# Two Helices on an Acidic and Greasy Surface: A Case Study in Molecular Recognition

## The surface and the starting design

The surface covered by the binder has two characters. One side is rich in acidic side chains, and the other is a greasy patch built around a phenylalanine, with an isoleucine from a separate helix close by. A good partner has to answer both, with positive charge for the first and well-fitted hydrophobic side chains for the second.

The target is a response regulatory domain-containing protein from the Parcubacteria group. Domains of this family typically act as switches in bacterial signaling, controlled by phosphorylation of an aspartate. The binder is a minibinder of 63 residues that meets the target with two helices. Both the structures and the outcomes below come from a structure prediction model; no assay has measured any of them.

Target sequence: MSQKKILIIEDSADLADSLEDMLIFKGYHAIKASTGIAGLKIAPQEKPDLILLDLKLPDIDGYEVLRKLRMDDWGRTARVLVLTASDTTDVVPTDLDLPTEDILHKSHWGIENLAARIEGELLTKDKLK

Starting design: MMSEEERREFEEKLENFLDVIERPVNRLEKALENASSEEEREEALKKFIIYTIELFKMFLSSL

A model of the two together, with the target as the first chain:
Amino acid sequence: MSQKKILIIEDSADLADSLEDMLIFKGYHAIKASTGIAGLKIAPQEKPDLILLDLKLPDIDGYEVLRKLRMDDWGRTARVLVLTASDTTDVVPTDLDLPTEDILHKSHWGIENLAARIEGELLTKDKLK
Amino acid sequence: MMSEEERREFEEKLENFLDVIERPVNRLEKALENASSEEEREEALKKFIIYTIELFKMFLSSL
Repeated sequence: MSQKKILIIEDSADLADSLEDMLIFKGYHAIKASTGIAGLKIAPQEKPDLILLDLKLPDIDGYEVLRKLRMDDWGRTARVLVLTASDTTDVVPTDLDLPTEDILHKSHWGIENLAARIEGELLTKDKLK
Repeated sequence: MMSEEERREFEEKLENFLDVIERPVNRLEKALENASSEEEREEALKKFIIYTIELFKMFLSSL
């Protein structure tokens, strides 16, 4: 049976492993990338059903990862949830079509709440009017 | 009272949880093997405890 596939782009091994554990517990297939460049290489190859993207990465800014992802034909419509620290890093560039509800502040999202948000994203597009 | 379907679902959830919980345990064992100071050991244990409490809460909520 084909599982939903989720790509985690996160440089913190602790957080990436925690996300992976949660995803496996929920029955998902989890793939990890510890840099933005690695994520950009893996995403079009694996074509995950959802990408969890941390803004703070060691090589390139997470918003730049999203920008580059959107340049790819598959990546143009790829589902992305952005993870950010709770501090001053939530300024959203105006050239990205990134709804505020798709920007998740790590301090506000426990693992159970995040799991529920991911499940809702994968079952339907959260565009209920 | 637990129906046959409810019992099967519980057993599947329990098996899944048991498989998943071994992952942070294995990571803790590795962290303790690689720790070079008592501070590193304490931090590894603290992270393990906090995180496994969250996993257990997720399991309980799934019942």

In the starting model, helix 1 of the binder set R23 and R27 among the target's acidic residues. R23 formed salt bridges with E20 and D21, and R27 with D17 and D21. Beside them, binder residues F17 and V20 lay against target F25, with V20 also reaching I24 and D21. From helix 2, binder K47 paired with target D14, Y51 met S18, D21 and I111, and E54 met I111. Near the end of that helix, M58 and F59 covered F25, and S61 hydrogen-bonded to E112.

Each step below changed the current lead, meaning the best design up to that point.

## Step 1: A44I

This replacement put a larger hydrophobic side chain on the binder's helix 2. A44 had no lasting contact with the target.

The calculation rated the two designs about equal, so the starting design remained the current lead. I44 did not reach the target either, which probably explains the small effect. Elsewhere, R23 no longer lay against D21 and the K47 salt bridge with D14 was lost, yet the prediction hardly moved.

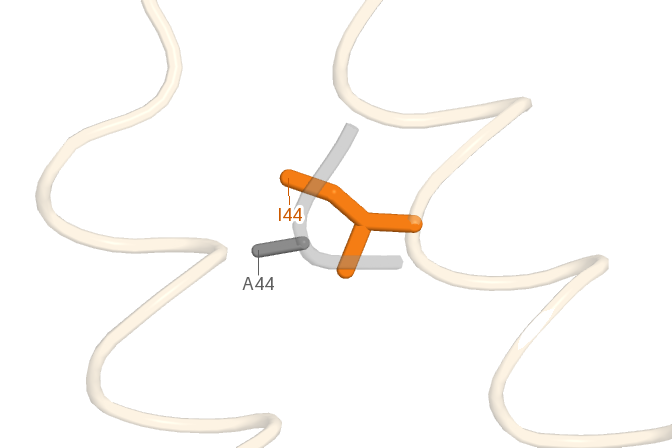
Close-up of A44I, with the old side chain in gray and the new one in orange; the target is colored blue, but none of its residues is close enough to be drawn. Dashes in these pictures mark polar contacts in a single prediction; the discussion ignores those that don't recur across predictions.

## Step 2: V20L, P24V, Y51A and S61K

Four replacements were made together. On helix 1, V20 touched target D21, I24 and F25, while P24 only grazed D21. On helix 2, Y51 lay against S18, D21 and I111 and hydrogen-bonded to D21 and to the backbone of S18. S61 hydrogen-bonded to E112.

The combination was disfavored by the calculation, and the lead did not change. None of the four new side chains could be placed reliably. Y51A removed an aromatic ring and its hydrogen-bonding group, a plausible source of harm, but the four changes cannot be separated here.

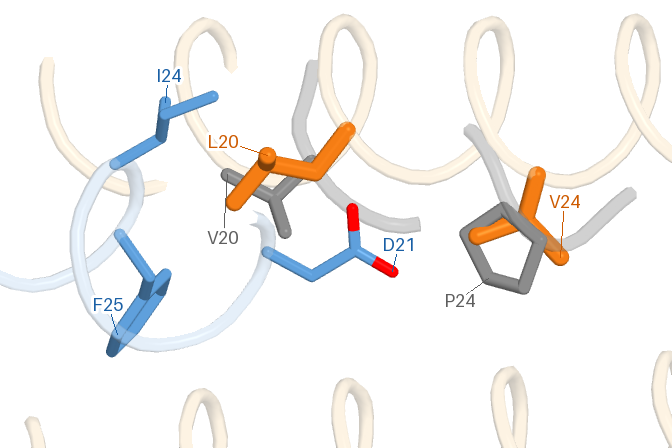
Close-up of V20L and P24V, with target residues D21, I24 and F25.

## Step 3: R27N

R27, on the binder's helix 1, lay along target D17 and formed salt bridges with D17 and D21. Asparagine is shorter and carries no charge.

Computed binding went down, and R27 was kept. The model gave N27 no dependable position. The likely reason is that a neutral side chain cannot form a salt bridge with the two aspartates.

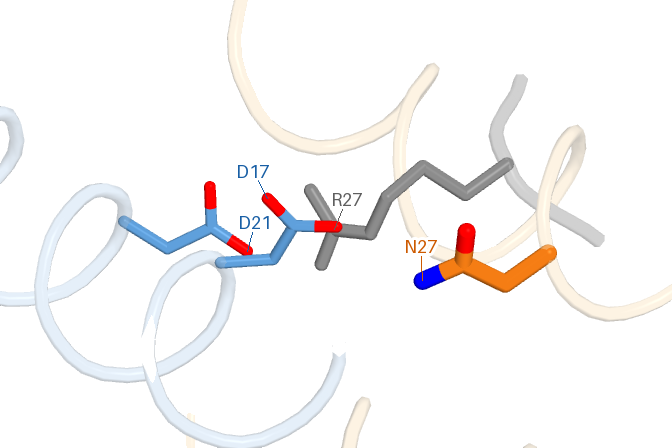
Close-up of R27N, with target residues D17 and D21.

## Step 4: M58L

M58 sits near the end of the binder's helix 2, where it touched target M22, F25, K26, I111 and E112. Leucine is also hydrophobic, but branched and less flexible.

This replacement was favored by the calculation, and M58L was carried into the current lead. L58 kept its contacts with M22, F25 and E112 but gave up those with K26 and I111, while the neighboring S62 now rested on F25. Perhaps a stiffer greasy side chain suits this patch better than a flexible one, even with fewer neighbors.

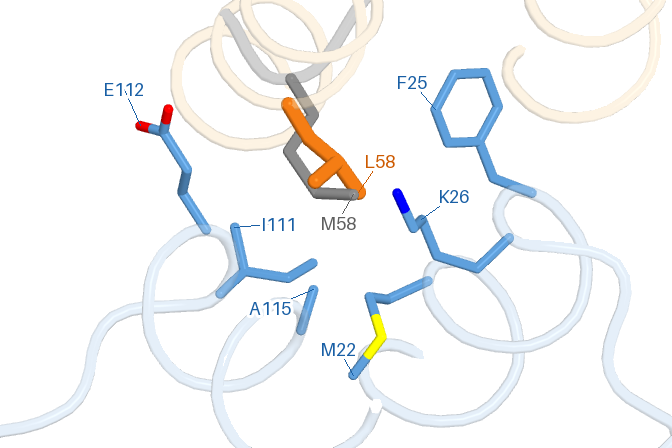
Close-up of M58L, with target residues M22, F25, K26, I111, E112 and A115.

## Step 5: L55Y

L55, on the binder's helix 2, only brushed against target I111. Tyrosine brought an aromatic ring with a polar hydroxyl group.

The change was expected to hurt, so leucine stayed. Y55 had no well-defined place in the model. Its added size or its hydroxyl may fit poorly beside I111, though this step alone cannot say which.

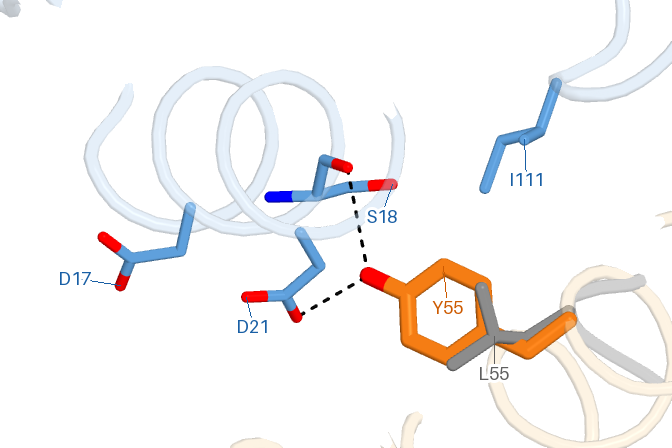
Close-up of L55Y, with target residues D17, S18, D21 and I111.

## Step 6: L55F

The same leucine, still with its slight contact to I111, was next exchanged for phenylalanine, which is tyrosine without the hydroxyl.

Predicted binding was essentially unchanged, and the lead kept L55. F55 did settle against target D21, F25 and I111, but binder Y51 lost its hydrogen bond to the backbone of S18, which may have offset the gain. Beside the previous step, this suggests that the hydroxyl, more than the ring, was the problem at position 55.

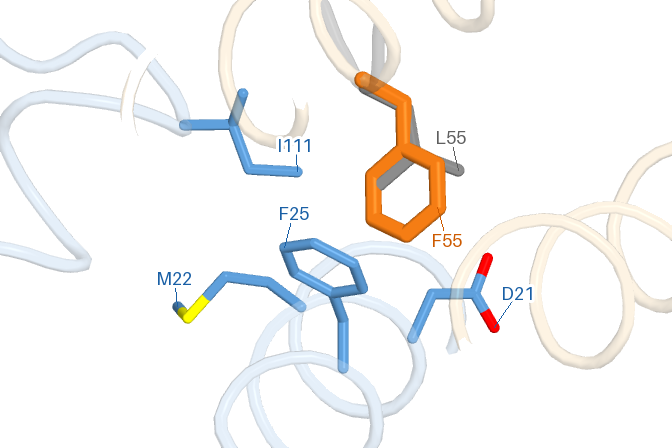
Close-up of L55F, with target residues D21, M22, F25 and I111.

## Step 7: V20N

V20 lies in the middle of the binder's helix 1 contact, against target D21, I24 and F25. Asparagine is of similar size but polar.

Computed binding fell sharply, and V20 was retained. The model could not settle on a position for N20. A polar side chain next to I24 and F25 probably gives up the hydrophobic contact that valine provided.

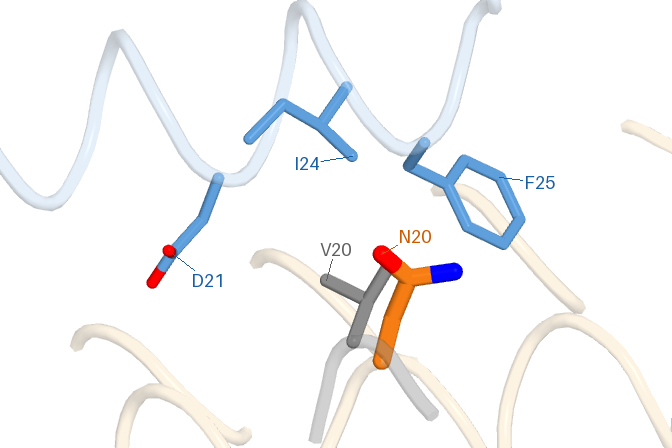
Close-up of V20N, with target residues D21, I24 and F25.

## Step 8: R27K

R27 still held its salt bridges to target D17 and D21. Lysine preserves the positive charge but lacks arginine's broad, flat end group.

The calculation strongly disfavored this exchange, and arginine remained. K27 had no trustworthy placement. Charge alone therefore seems not to be enough at this position. The contacts do not show why lysine fared even worse than the neutral asparagine.

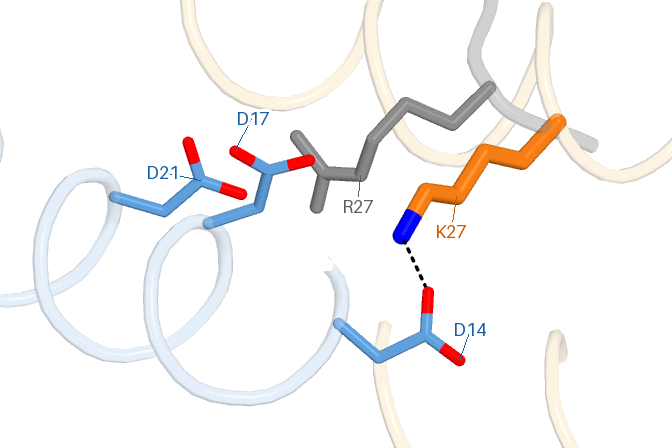
Close-up of R27K, with target residues D14, D17 and D21.

## Step 9: N16R

N16 is on the binder's helix 1. It had hydrogen-bonded to the backbone of target F25 in the starting model, but had no lasting contact in the current lead. Arginine is longer and positively charged.

Computed binding went up, and N16R joined the lead. R16 hydrogen-bonded to the backbone of F25 and lay against that residue. Its longer reach is the probable advantage. On helix 2, Y51 lost its hydrogen bond to the backbone of S18 and its contact with I111, so the gain came despite some losses.

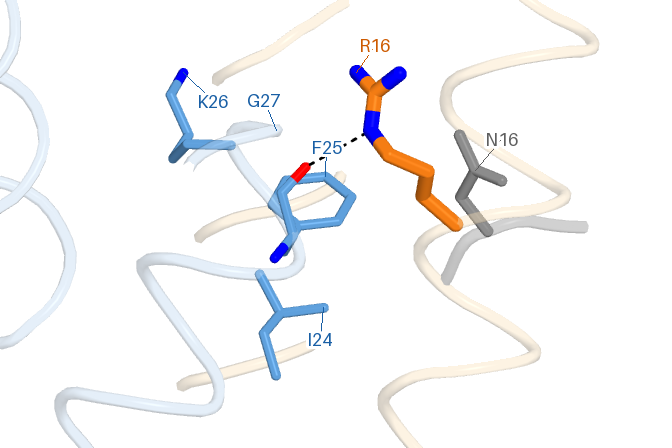
Close-up of N16R, with target residues I24, F25, K26 and G27.

## Step 10: Y51H

In the current lead, binder Y51 touched target S18 and D21 and hydrogen-bonded to D21. Histidine is a smaller aromatic residue that can also hydrogen-bond.

The model favored the replacement, and Y51H was carried forward. H51 reproduced the contacts of the tyrosine with S18 and D21, including the hydrogen bond. Nearby, K47 came to rest on D14, L55 on D21, and L58 on K26. A smaller ring may leave the neighboring side chains more room while still serving the acidic D21.

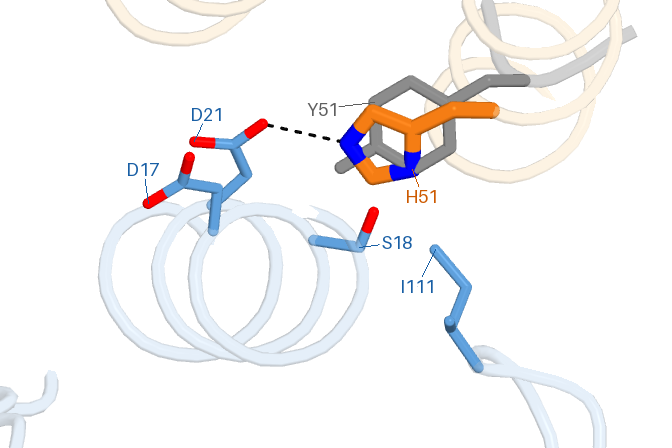
Close-up of Y51H, with target residues D17, S18, D21 and I111.

## Step 11: M1S, P24A, A35S and K57R

These four replacements were again made together. M1 and A35, both in binder loops, had no lasting contact with the target. P24 on helix 1 grazed D21, and K57 on helix 2 grazed E112.

The set was expected to help, and all four changes entered the current lead. A24 still made only light contact with D21, while S1, S35 and R57 had no lasting contact. Elsewhere, R23 moved off E20, K47 no longer rested on D14, and L58 left K26. The contacts do not explain the improvement, and it cannot be assigned to any one change.

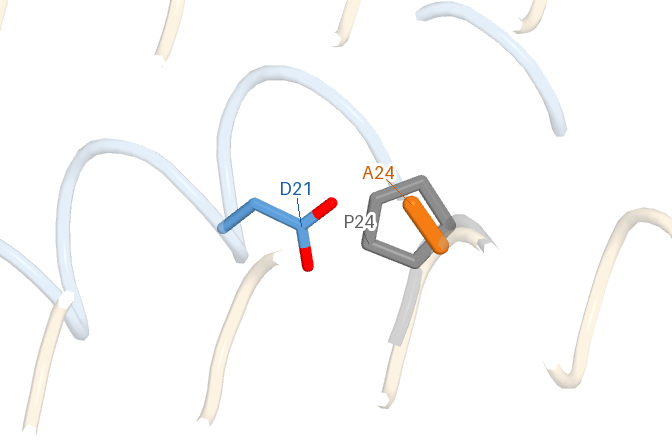
Close-up of P24A, with target residue D21.

## Step 12: K13Q, D19A, R27Q and L55I

Four more replacements came as a group. On the binder's helix 1, K13 grazed target F25, D19 grazed I24, and R27 held its salt bridges to D17 and D21. On helix 2, L55 lay against D21 and I111.

The computed result was far worse, so none of the four was kept. Q27 only skimmed D17 and D21, without a salt bridge. I55 kept D21 but lost I111, A19 lost its contact, and Q13 still grazed F25. R23 gained contact with E20, and K47 with D14, without rescuing the design. Losing the charge at R27 is a likely contributor, given the earlier steps there, but the group does not isolate it.

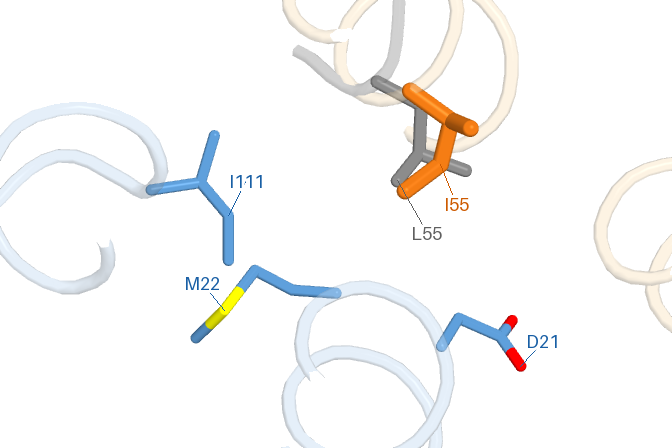
Close-up of L55I, with target residues D21, M22 and I111.

## Step 13: E40D

E40, on the binder's helix 2, had no lasting contact with the target. Aspartate keeps the negative charge on a shorter side chain.

The prediction barely changed, and glutamate stayed. D40 made no lasting contact either, consistent with a position outside the interface.

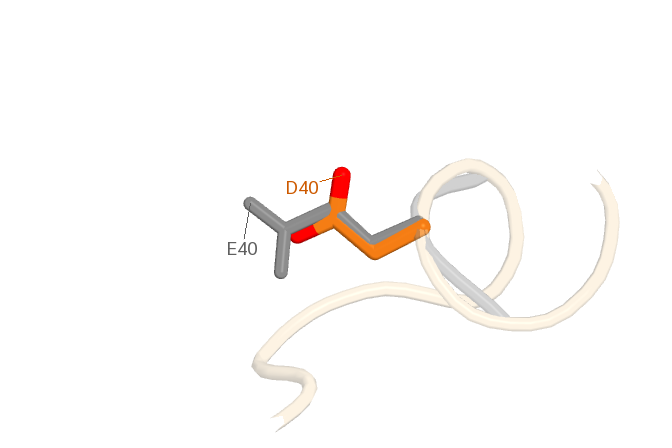
Close-up of E40D; no target residue is close enough to be drawn.

## Step 14: E42K

E42, also on helix 2 and also without lasting contact, was exchanged for lysine, reversing its charge.

The two designs were rated about equal, and E42 was kept. K42 stayed clear of the target. Even a reversed charge seems to matter little this far from the interface.

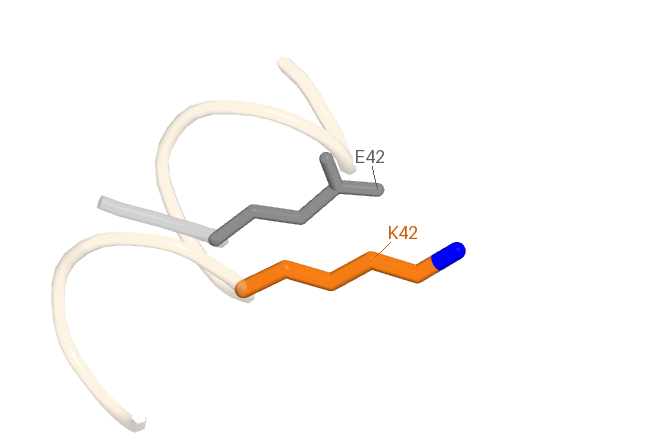
Close-up of E42K; no target residue is close enough to be drawn.

## Step 15: S62A

S62, close to the binder's C-terminus, rested on target F25. Alanine is of similar size but has no hydroxyl.

Computed binding held steady, and the lead kept serine. A62 rested on F25 just as serine had, so the hydroxyl appears unimportant here. R23 regained contact with E20, while S61 lost its hydrogen bond to E112.

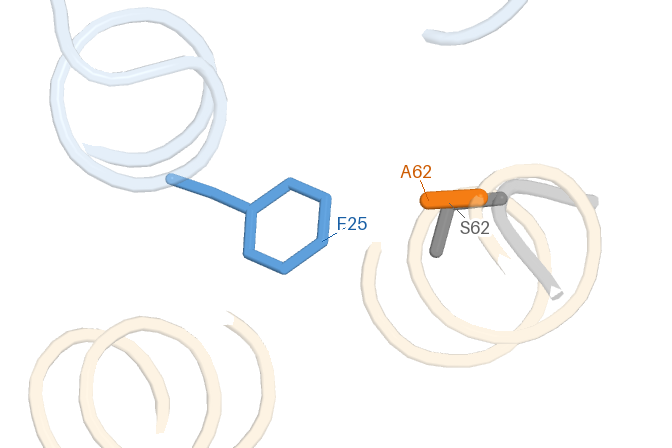
Close-up of S62A, with target residue F25.

## Step 16: E15S

E15, on the binder's helix 1, made no lasting contact with the target. Serine is smaller and uncharged.

The calculation showed no clear preference, and E15 remained. S15 made no lasting contact either, which fits the flat result.

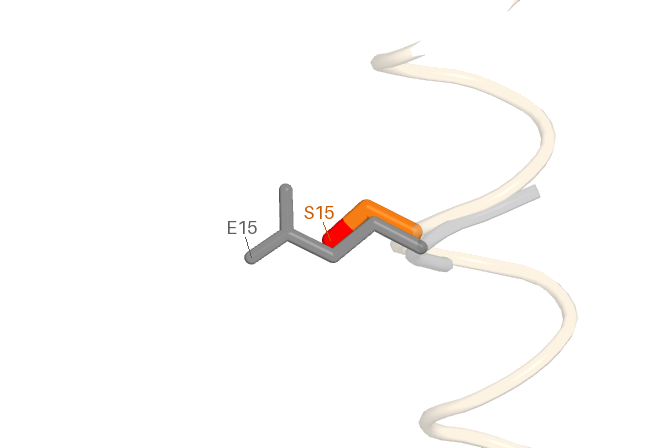
Close-up of E15S; no target residue is close enough to be drawn.

## Step 17: L55V

L55 lay against target D21 and I111. Valine is also hydrophobic, but shorter.

This replacement was disfavored, and leucine was retained. V55 had no lasting contact with the target, probably because its side chain is too short to reach.

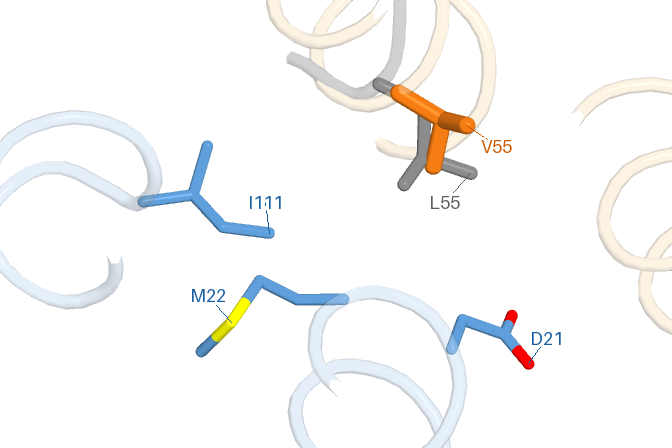
Close-up of L55V, with target residues D21, M22 and I111.

## The final design

The lead after step 11 was the best design overall. It carries M58L, N16R, Y51H, M1S, P24A, A35S and K57R, and its predicted binding is far better than that of the starting design.

Final design: SMSEEERREFEEKLERFLDVIERAVNRLEKALENSSSEEEREEALKKFIIHTIELFRLFLSSL

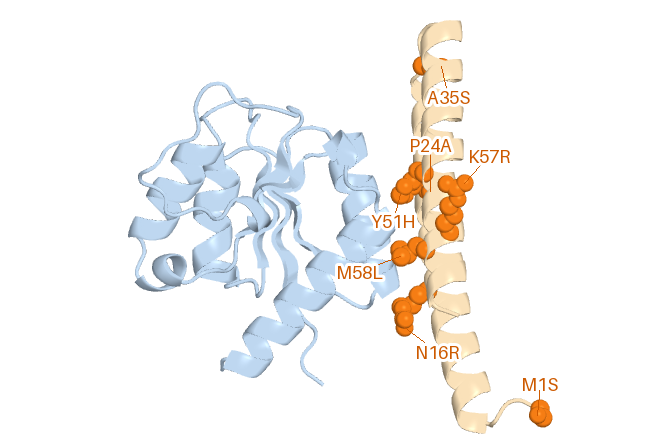
The whole final complex, with the target in pale blue, the binder in pale orange, and the side chains that differ from the start shown as orange spheres.

## What this target wants from a binder

The predictions favor a binder that places arginine against the target's acidic side. At binder position 27, facing D17 and D21, arginine was the best choice tried. Asparagine and lysine were both disfavored, and glutamine appeared only in a group that fared badly. R23 and K47 also pair with acidic target residues, but neither was varied, so their importance is inferred from contacts alone.

Around target F25, the predictions favor compact hydrophobic side chains. Valine suits position 20, where asparagine was strongly disfavored, and leucine was preferred to methionine at position 58. F17 and F59 also cover F25 but were never tested. Arginine at position 16 adds a hydrogen bond to the backbone of F25.

Position 55, facing D21 and I111, calls for a hydrophobic side chain long enough to reach. Leucine and phenylalanine were rated about equal, while valine and tyrosine were worse. At position 51, histidine was preferred to tyrosine for meeting S18 and D21, and alanine was tried only within an unfavorable group.

The main things to avoid are polar side chains at position 20, loss of arginine at position 27, and a side chain at position 55 that is too short or carries a hydroxyl. Positions 15, 40, 42 and 44 tolerated the changes tried, so they offer freedom but little expected gain in binding. The benefit of M1S, P24A, A35S and K57R is predicted only for the four together.